Mutating a nanobody against a ribbon-helix-helix protein

The target was a ribbon-helix-helix domain-containing protein from Thermoprotei: MKKRFGISISEDKYRVIDELSRKTNTARSLIVEKALEAYITAIKHKAEKHDCCGLIIVKYKKVSEEEITRKINKELVNAETHIHEGEVCVRIAYVKGSSDEIEKTITNLSSLVASVTFVPLD

The starting binder was a nanobody (VHH): QVQLQESGGGLVQPGGSLRLSCAASGSDFDIDLMGWYRQVPGKERELVATISSRGFTNFADSARGRFTISRGNAKNTVYLQMNNLKPEDTAVYYCWSKNIYFPPDYTWGQGTQVTVSS

A model of the two together, with the target as the first chain:
Amino acid sequence: MKKRFGISISEDKYRVIDELSRKTNTARSLIVEKALEAYITAIKHKAEKHDCCGLIIVKYKKVSEEEITRKINKELVNAETHIHEGEVCVRIAYVKGSSDEIEKTITNLSSLVASVTFVPLD
Amino acid sequence: QVQLQESGGGLVQPGGSLRLSCAASGSDFDIDLMGWYRQVPGKERELVATISSRGFTNFADSARGRFTISRGNAKNTVYLQMNNLKPEDTAVYYCWSKNIYFPPDYTWGQGTQVTVSS
Repeated sequence: MKKRFGISISEDKYRVIDELSRKTNTARSLIVEKALEAYITAIKHKAEKHDCCGLIIVKYKKVSEEEITRKINKELVNAETHIHEGEVCVRIAYVKGSSDEIEKTITNLSSLVASVTFVPLD
Repeated sequence: QVQLQESGGGLVQPGGSLRLSCAASGSDFDIDLMGWYRQVPGKERELVATISSRGFTNFADSARGRFTISRGNAKNTVYLQMNNLKPEDTAVYYCWSKNIYFPPDYTWGQGTQVTVSS
């Protein structure tokens, strides 16, 4: 069952939604709903401790893999891969565990590299 | 959107201390990490310290043991206490914030100059 309400958004965001709707033949309301799902998921991960899973993505230069490995709680990691393109490397780890332990790992990694991101998959 | 305002920079003698402040305005839900970078002219910005919304902290090796990072009561203000300052700490210090769940939304402050000189 769908509910209706009005919103006010910036002109530049409205223009992007309108363009995406036209290019993808997707209703603007569906684009907004998908964006809300992503944001609501993030709020839930921040609001309370819980068990979750997702991807930790690290992009780095001139930092050894050993240094990065030392900052990762290996108890969380179920799978990982590395991608190297010139001087830039990307490490992707699929993690499962408590949201606190995942955030702590991200904070630890942030002491070495600026580009650390978590993508929830639960 | 999140906006950041730094304060507390200035001139200090070697061995002295400074406390930098960063006030964030805008959406609190978009701030998962806050911290400080610094930049010496002609060099890349380097990380100094980070603090998560839950209070987890980390420091670059150059700052560990001399600097502390903390949040204010409202969690919208972050402080960098810098002790035992050295000439090599001279830089523009930038406050920084990030949403770890919705990259790449980084926000930078305008910077505050710290100069350590006799």

The site combined helical surfaces, around target Tyr39 to Lys46 and Asp100 to Ser111, with a strand running from Ser115 to Pro120. The binder's CDR1 loop lay near target Ile43 and Lys46, CDR2 followed the helix carrying Glu103, and CDR3 met the strand. Residues are numbered sequentially along each chain, not by an antibody scheme. Nothing was measured in the lab: every structure and outcome here was a computed prediction.

The first step was T50L, in CDR2. The variant was predicted to be an improved binder and became the current lead. Binder Thr50 had only grazed target Thr107 and Ser110, whereas leucine rested against Ser110, probably because its larger nonpolar side chain filled the space better. Nearby, binder Ser52 and the Arg54 backbone gained hydrogen bonds to target Glu103.

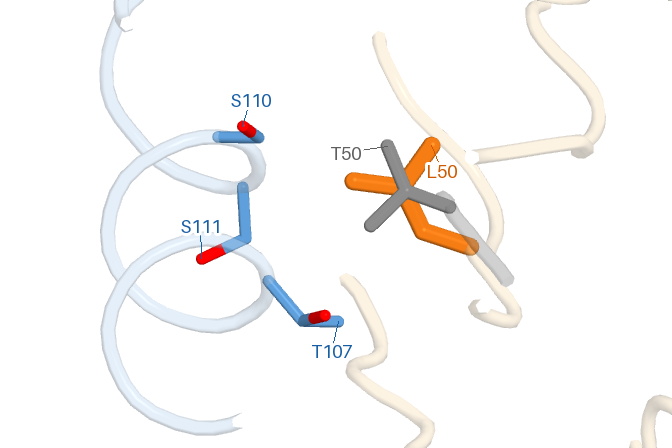
T50L beside target Thr107, Ser110 and Ser111, with the old side chain gray, the new one orange and target residues blue. Only one of the repeated predictions is pictured each time, with dashes for its possible hydrogen bonds; the text follows the consensus of the predictions, so the two can differ.

Next came F102L, in CDR3, which was expected to keep the affinity of the current lead and was not adopted. Both side chains lay against target Thr117 and Val119, although the variant lacked the backbone hydrogen bond between this position and target Phe118. An aromatic ring seemed unnecessary for covering this patch.

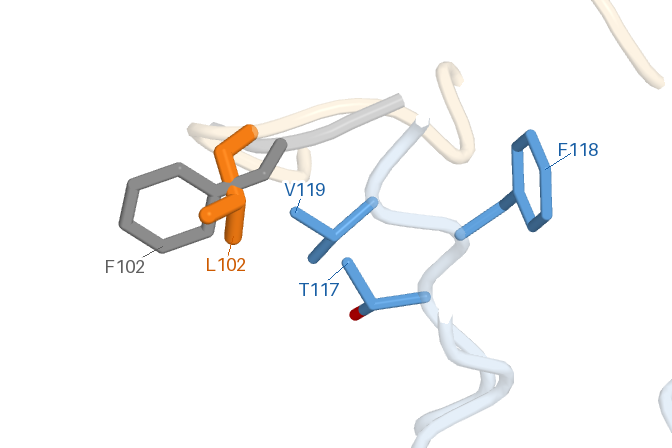
F102L with target Thr117, Phe118 and Val119.

Carrying L33P, in CDR1, the binder formed a weaker predicted interaction than the current lead, and the mutation was dropped. Binder Leu33 had leaned on target Thr107. The variant could not be placed reliably on the target, so its contacts were unknown. Proline restricts the backbone and lacks an amide hydrogen, which may have disturbed the loop.

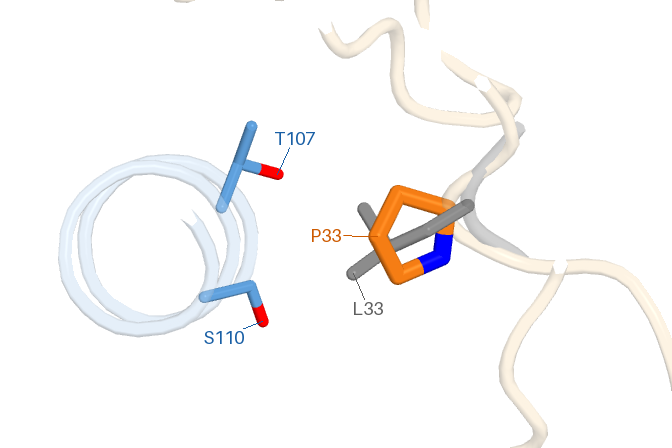
L33P with target Thr107 and Ser110.

Variant I100Y, in CDR3, was modelled as a better binder and became the current lead. Binder Ile100 had touched target Ile106 and made a backbone hydrogen bond with Phe118. Tyrosine preserved both and also pressed against Phe118, while binder Asn99 gained a hydrogen bond to target Lys46. The larger ring probably spanned the hydrophobic surface between helix and strand more fully.

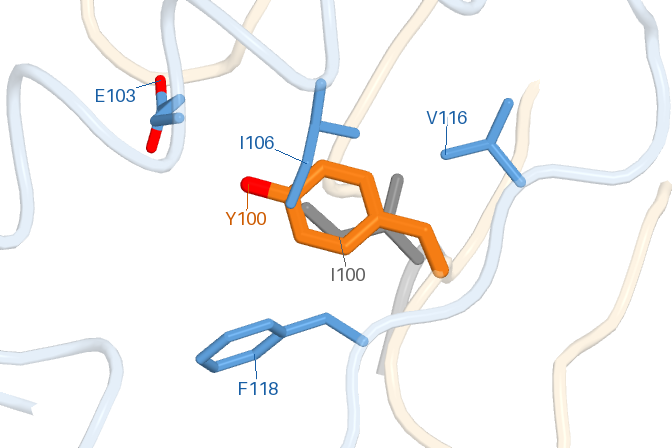
I100Y with target Glu103, Ile106, Val116 and Phe118.

The D32N+F56V variant was predicted to lose affinity and was set aside. Binder Asp32 had formed a salt bridge with target Lys46, which neutral asparagine hardly reached. Binder Phe56 had covered target Asp100, Glu103, Lys104 and Thr107, but the smaller valine retained only Thr107. Binder Phe29 and Leu33 also lost contacts. Either the missing charge or the reduced coverage could have been responsible.

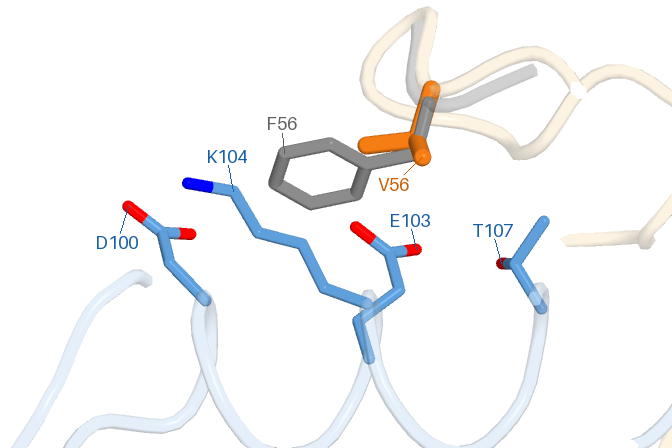
F56V with target Asp100, Glu103, Lys104 and Thr107.

With S53R+R54S, the binder made a stronger computed interaction, and the pair joined the current lead. The swap moved an arginine one place along CDR2. Binder Arg54 had formed salt bridges with target Asp100 and Glu103, while binder Ser53 hydrogen-bonded to that glutamate. Afterwards Arg53 supplied the salt bridge to target Glu103 and Ser54 the hydrogen bonds. The new arginine also lay against target Lys46, despite their like charges. The arrangement may have fitted the glutamate better, but neither mutation was tested alone.

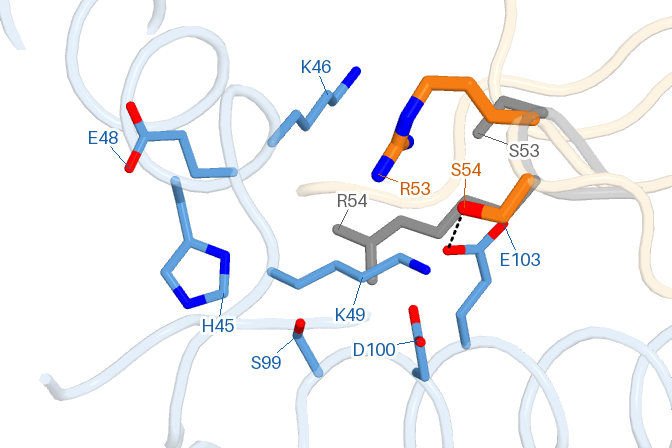
S53R+R54S with target residues including Lys46, Ser99, Asp100 and Glu103.

Variant Y101R behaved in the prediction as a severely compromised binder and was rejected. Binder Tyr101 had nestled among target Ala42, His45, Lys46, Phe118 and Pro120, with a hydrogen bond to His45. Arginine merely brushed target Thr117, and binder Tyr100 lost its hold on target Phe118. A flexible, positive side chain probably suited this partly hydrophobic, lysine-flanked niche poorly.

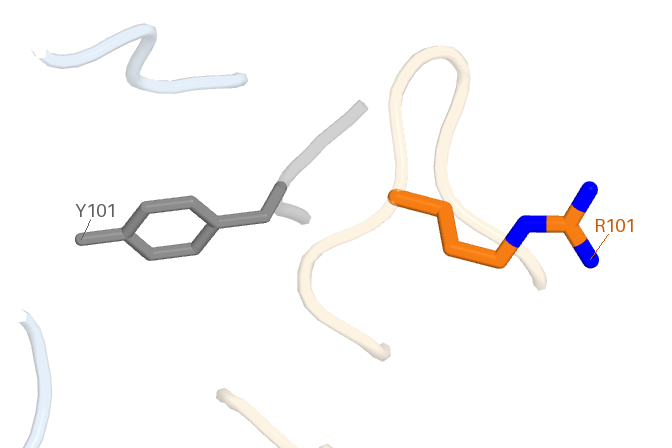
Y101R, with the previous binder laid onto the new pose.

The D32T+S54R+Y101E variant was expected to lose a great deal of affinity and was not kept. Binder Thr32 touched target Lys46 without the former salt bridge, while Arg54 regained salt bridges to target Asp100 and Glu103. Binder Glu101 reached target Lys46 and the Phe118 backbone but lacked tyrosine's contacts with Ala42, His45 and Pro120. Losing the ring was a plausible cause, given Y101R, though this step did not isolate it.

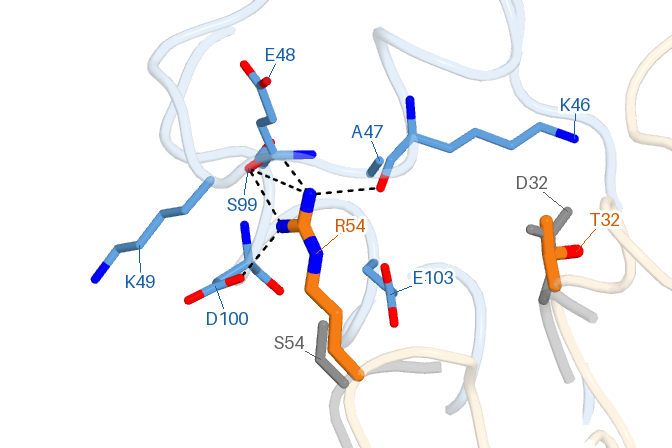
S54R and D32T with target residues including Lys46, Glu48, Asp100 and Glu103.

When F102L was tried again on the updated design, the modelled interaction matched that of the current lead, which stayed unchanged. Leucine kept the contacts with target Thr117 and Val119, and this time also the backbone hydrogen bond to Phe118. Again, either hydrophobic side chain appeared adequate.

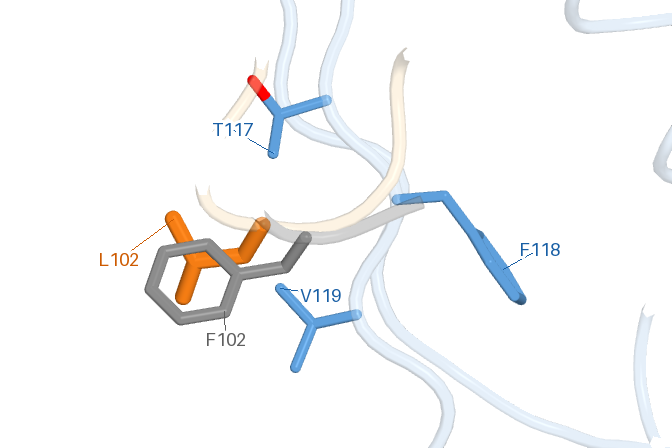
F102L beside target Thr117, Phe118 and Val119.

The reversion Y100I was predicted to be a poorer binder, so tyrosine stayed. Isoleucine still touched target Ile106 and bonded to the Phe118 backbone, but no longer rested against that phenylalanine. Binder Arg53 also lost its salt bridge to target Glu103. New CDR1 contacts apparently did not compensate, supporting the earlier case for a ring here.

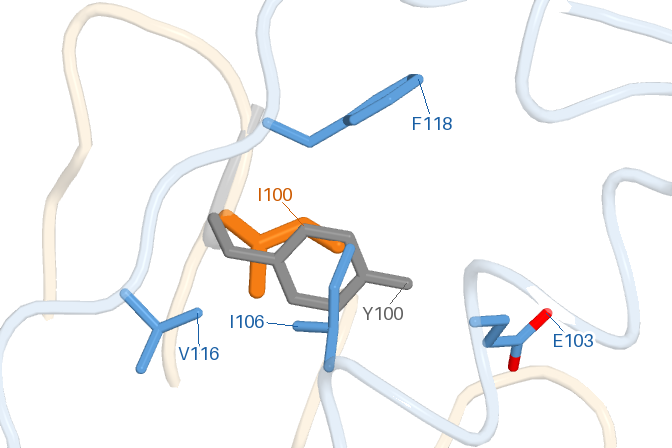
Y100I with target Glu103, Ile106, Val116 and Phe118.

The N58F variant, in CDR2, was computed to lose affinity sharply and was discarded. Binder Asn58 had hydrogen-bonded to target Asn108 and touched Ser111. No trustworthy pose emerged for the variant, but a bulky ring unable to make that hydrogen bond plausibly fitted this polar patch badly.

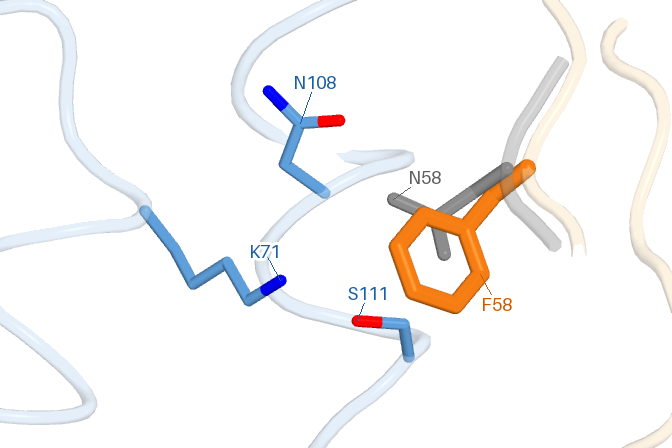
N58F with target Lys71, Asn108 and Ser111.

Carrying Y100R, the binder formed a far weaker predicted interaction, and the current lead stood. Tyrosine's contacts with target Ile106 and Phe118 disappeared, including the backbone bond, and arginine lay instead against the similarly charged target Lys46. Binder Arg53 lost its salt bridge too. The order of tyrosine, then isoleucine, then arginine suggested a preference for a large, uncharged side chain.

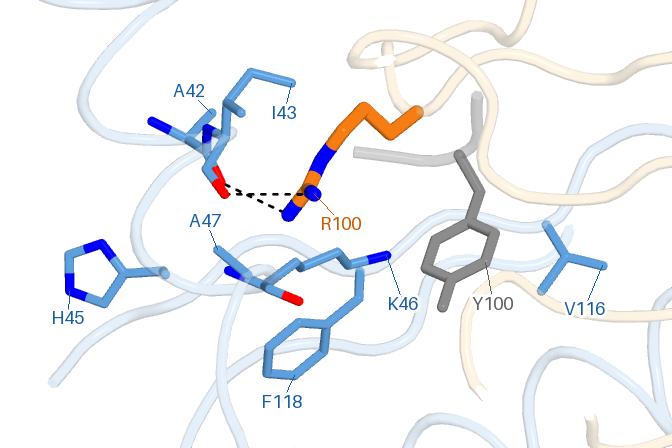
Y100R with target residues including His45, Lys46, Val116 and Phe118.

Variant L50E+K98M+Y101W was modelled as a greatly impaired binder and was dropped. In the current lead, Leu50 lay on target Ser110 and Ser111, Lys98 hydrogen-bonded to the target backbone at Ala114 and Val116, and Tyr101 filled its niche. The mutations added a charge, removed a hydrogen-bond donor and enlarged a ring, respectively. Without a dependable pose, contacts could not show which mattered.

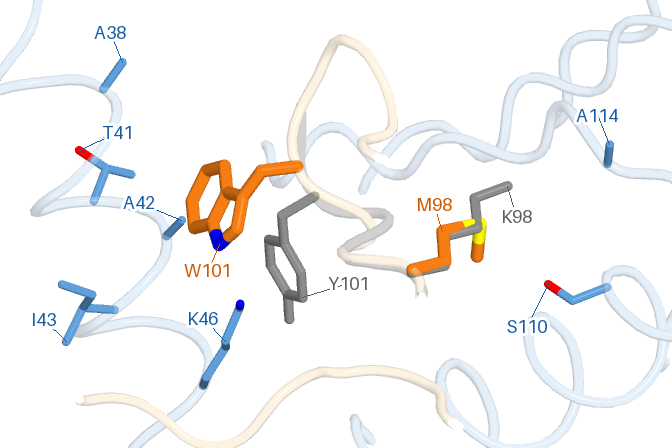
Y101W and K98M, laid onto the earlier design's pose, with target residues including Ala42, Lys46, Ser110 and Ala114.

The L50I variant was expected to retain the current lead's affinity, and leucine remained. Isoleucine kept the contacts with target Ser110 and Ser111, and both it and binder Phe56 picked up target Thr107. These additions brought no evident benefit, suggesting that either aliphatic side chain filled the space well enough.

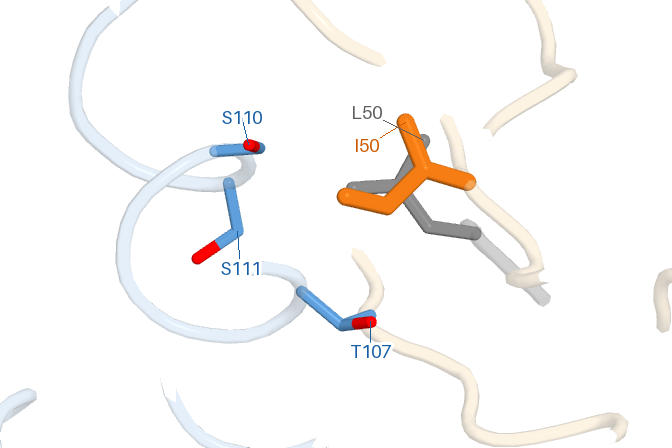
L50I with target Thr107, Ser110 and Ser111.

With L50T+S54R+Y100I, the binder's computed interaction was much weaker than the current lead's, and these reversions were rejected. Binder Thr50 only skimmed target Thr107, leaving Ser110 and Ser111, and binder Ile100 lacked the ring's contact with target Phe118. Binder Arg54 recovered salt bridges to target Asp100 and Glu103, while binder Ser52 lost its hydrogen bond to the latter. The loss exceeded that of Y100I alone, implying that one or both other mutations contributed.

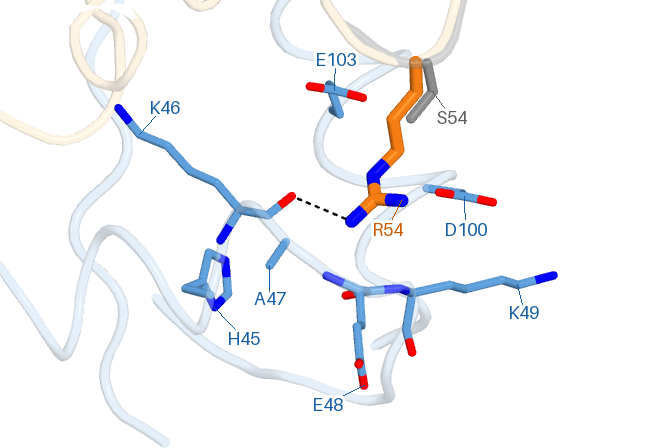
S54R with target residues including Lys46, Asp100 and Glu103.

Variant D30N+N58D+F102L was predicted to be an improved binder and became the current lead. Binder Asp30 had made no lasting contact, and Asn30 scarcely met target Lys46. Binder Leu102 preserved phenylalanine's contacts. Binder Asp58 traded the hydrogen bond to target Asn108 for one to Ser111 and a salt bridge with Lys71. Since F102L alone had been neutral, that charge pairing was the likeliest explanation, although N58D was never isolated.

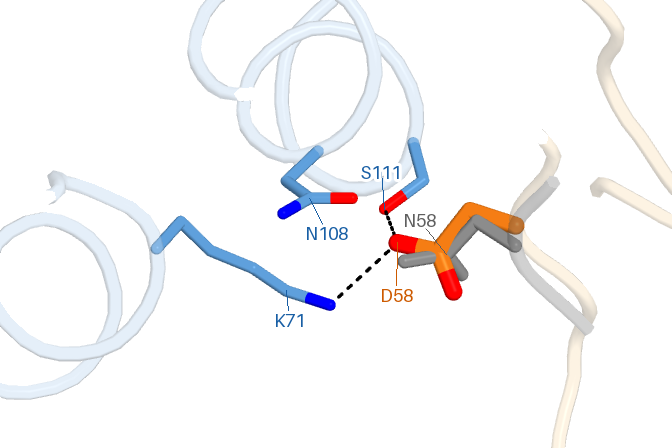
N58D with target Lys71, Asn108 and Ser111.

The R53S+Y100N+Y101D variant was expected to suffer a large loss of affinity and was not kept. Binder Ser53 hydrogen-bonded to target Glu103 but could not replace the salt bridge. Binder Asn100 still met target Phe118 but left Ile106, and binder Asp101 gave up tyrosine's niche for a backbone hydrogen bond to target Thr117. Small polar side chains probably could not cover what the rings had, though the individual effects were unresolved.

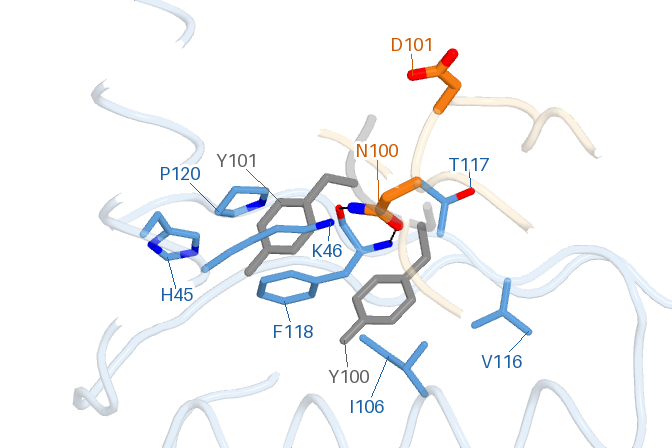
Y100N and Y101D with target residues including His45, Ile106, Thr117 and Phe118.

Carrying D28I, in CDR1, the binder formed a predicted interaction on a par with the current lead's, and the mutation was not adopted. Neither side chain engaged the target steadily. Contacts shifted elsewhere, with binder Asn30 gaining a hydrogen bond to target Tyr39 and binder Arg53 losing its salt bridge, but without a clear net effect.

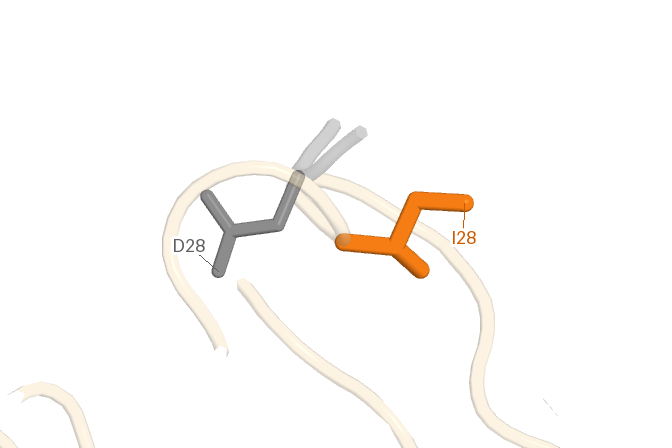
D28I, with the previous binder laid onto the new pose.

The best design overall carried D30N+T50L+S53R+R54S+N58D+I100Y+F102L. It was predicted to bind far better than the starting nanobody, with moderate confidence in the modelled interface.

Its sequence was: QVQLQESGGGLVQPGGSLRLSCAASGSDFNIDLMGWYRQVPGKERELVALISRSGFTDFADSARGRFTISRGNAKNTVYLQMNNLKPEDTAVYYCWSKNYYLPPDYTWGQGTQVTVSS

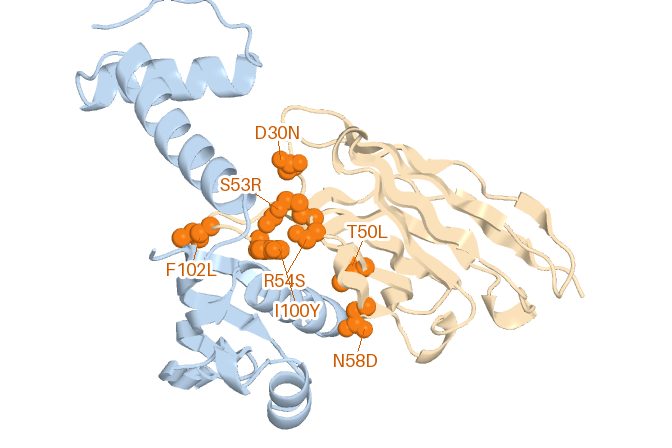
The whole final complex, with the target pale blue, the binder pale orange and side chains that differ from the start as orange spheres.

Taken together, the predictions favored tyrosines at binder positions 100 and 101, the first spanning target Ile106 and Phe118, the second sitting among target His45, Lys46, Phe118 and Pro120. Hydrogen bonds from CDR3 to the target strand's backbone accompanied them. Binder position 50 did well with leucine or isoleucine against target Ser110 and Ser111, and position 102 accepted leucine or phenylalanine.

Around that core, the favored design paired opposite charges: binder Asp32 with target Lys46, binder Arg53 (beside Ser54) with target Glu103, and binder Asp58 with target Lys71. The evidence for these pairs, and for keeping binder Phe56 and Lys98, came only from combined mutations. The clearest things the predictions disfavored in the binder were arginine at 100 or 101, phenylalanine at 58 and proline at 33.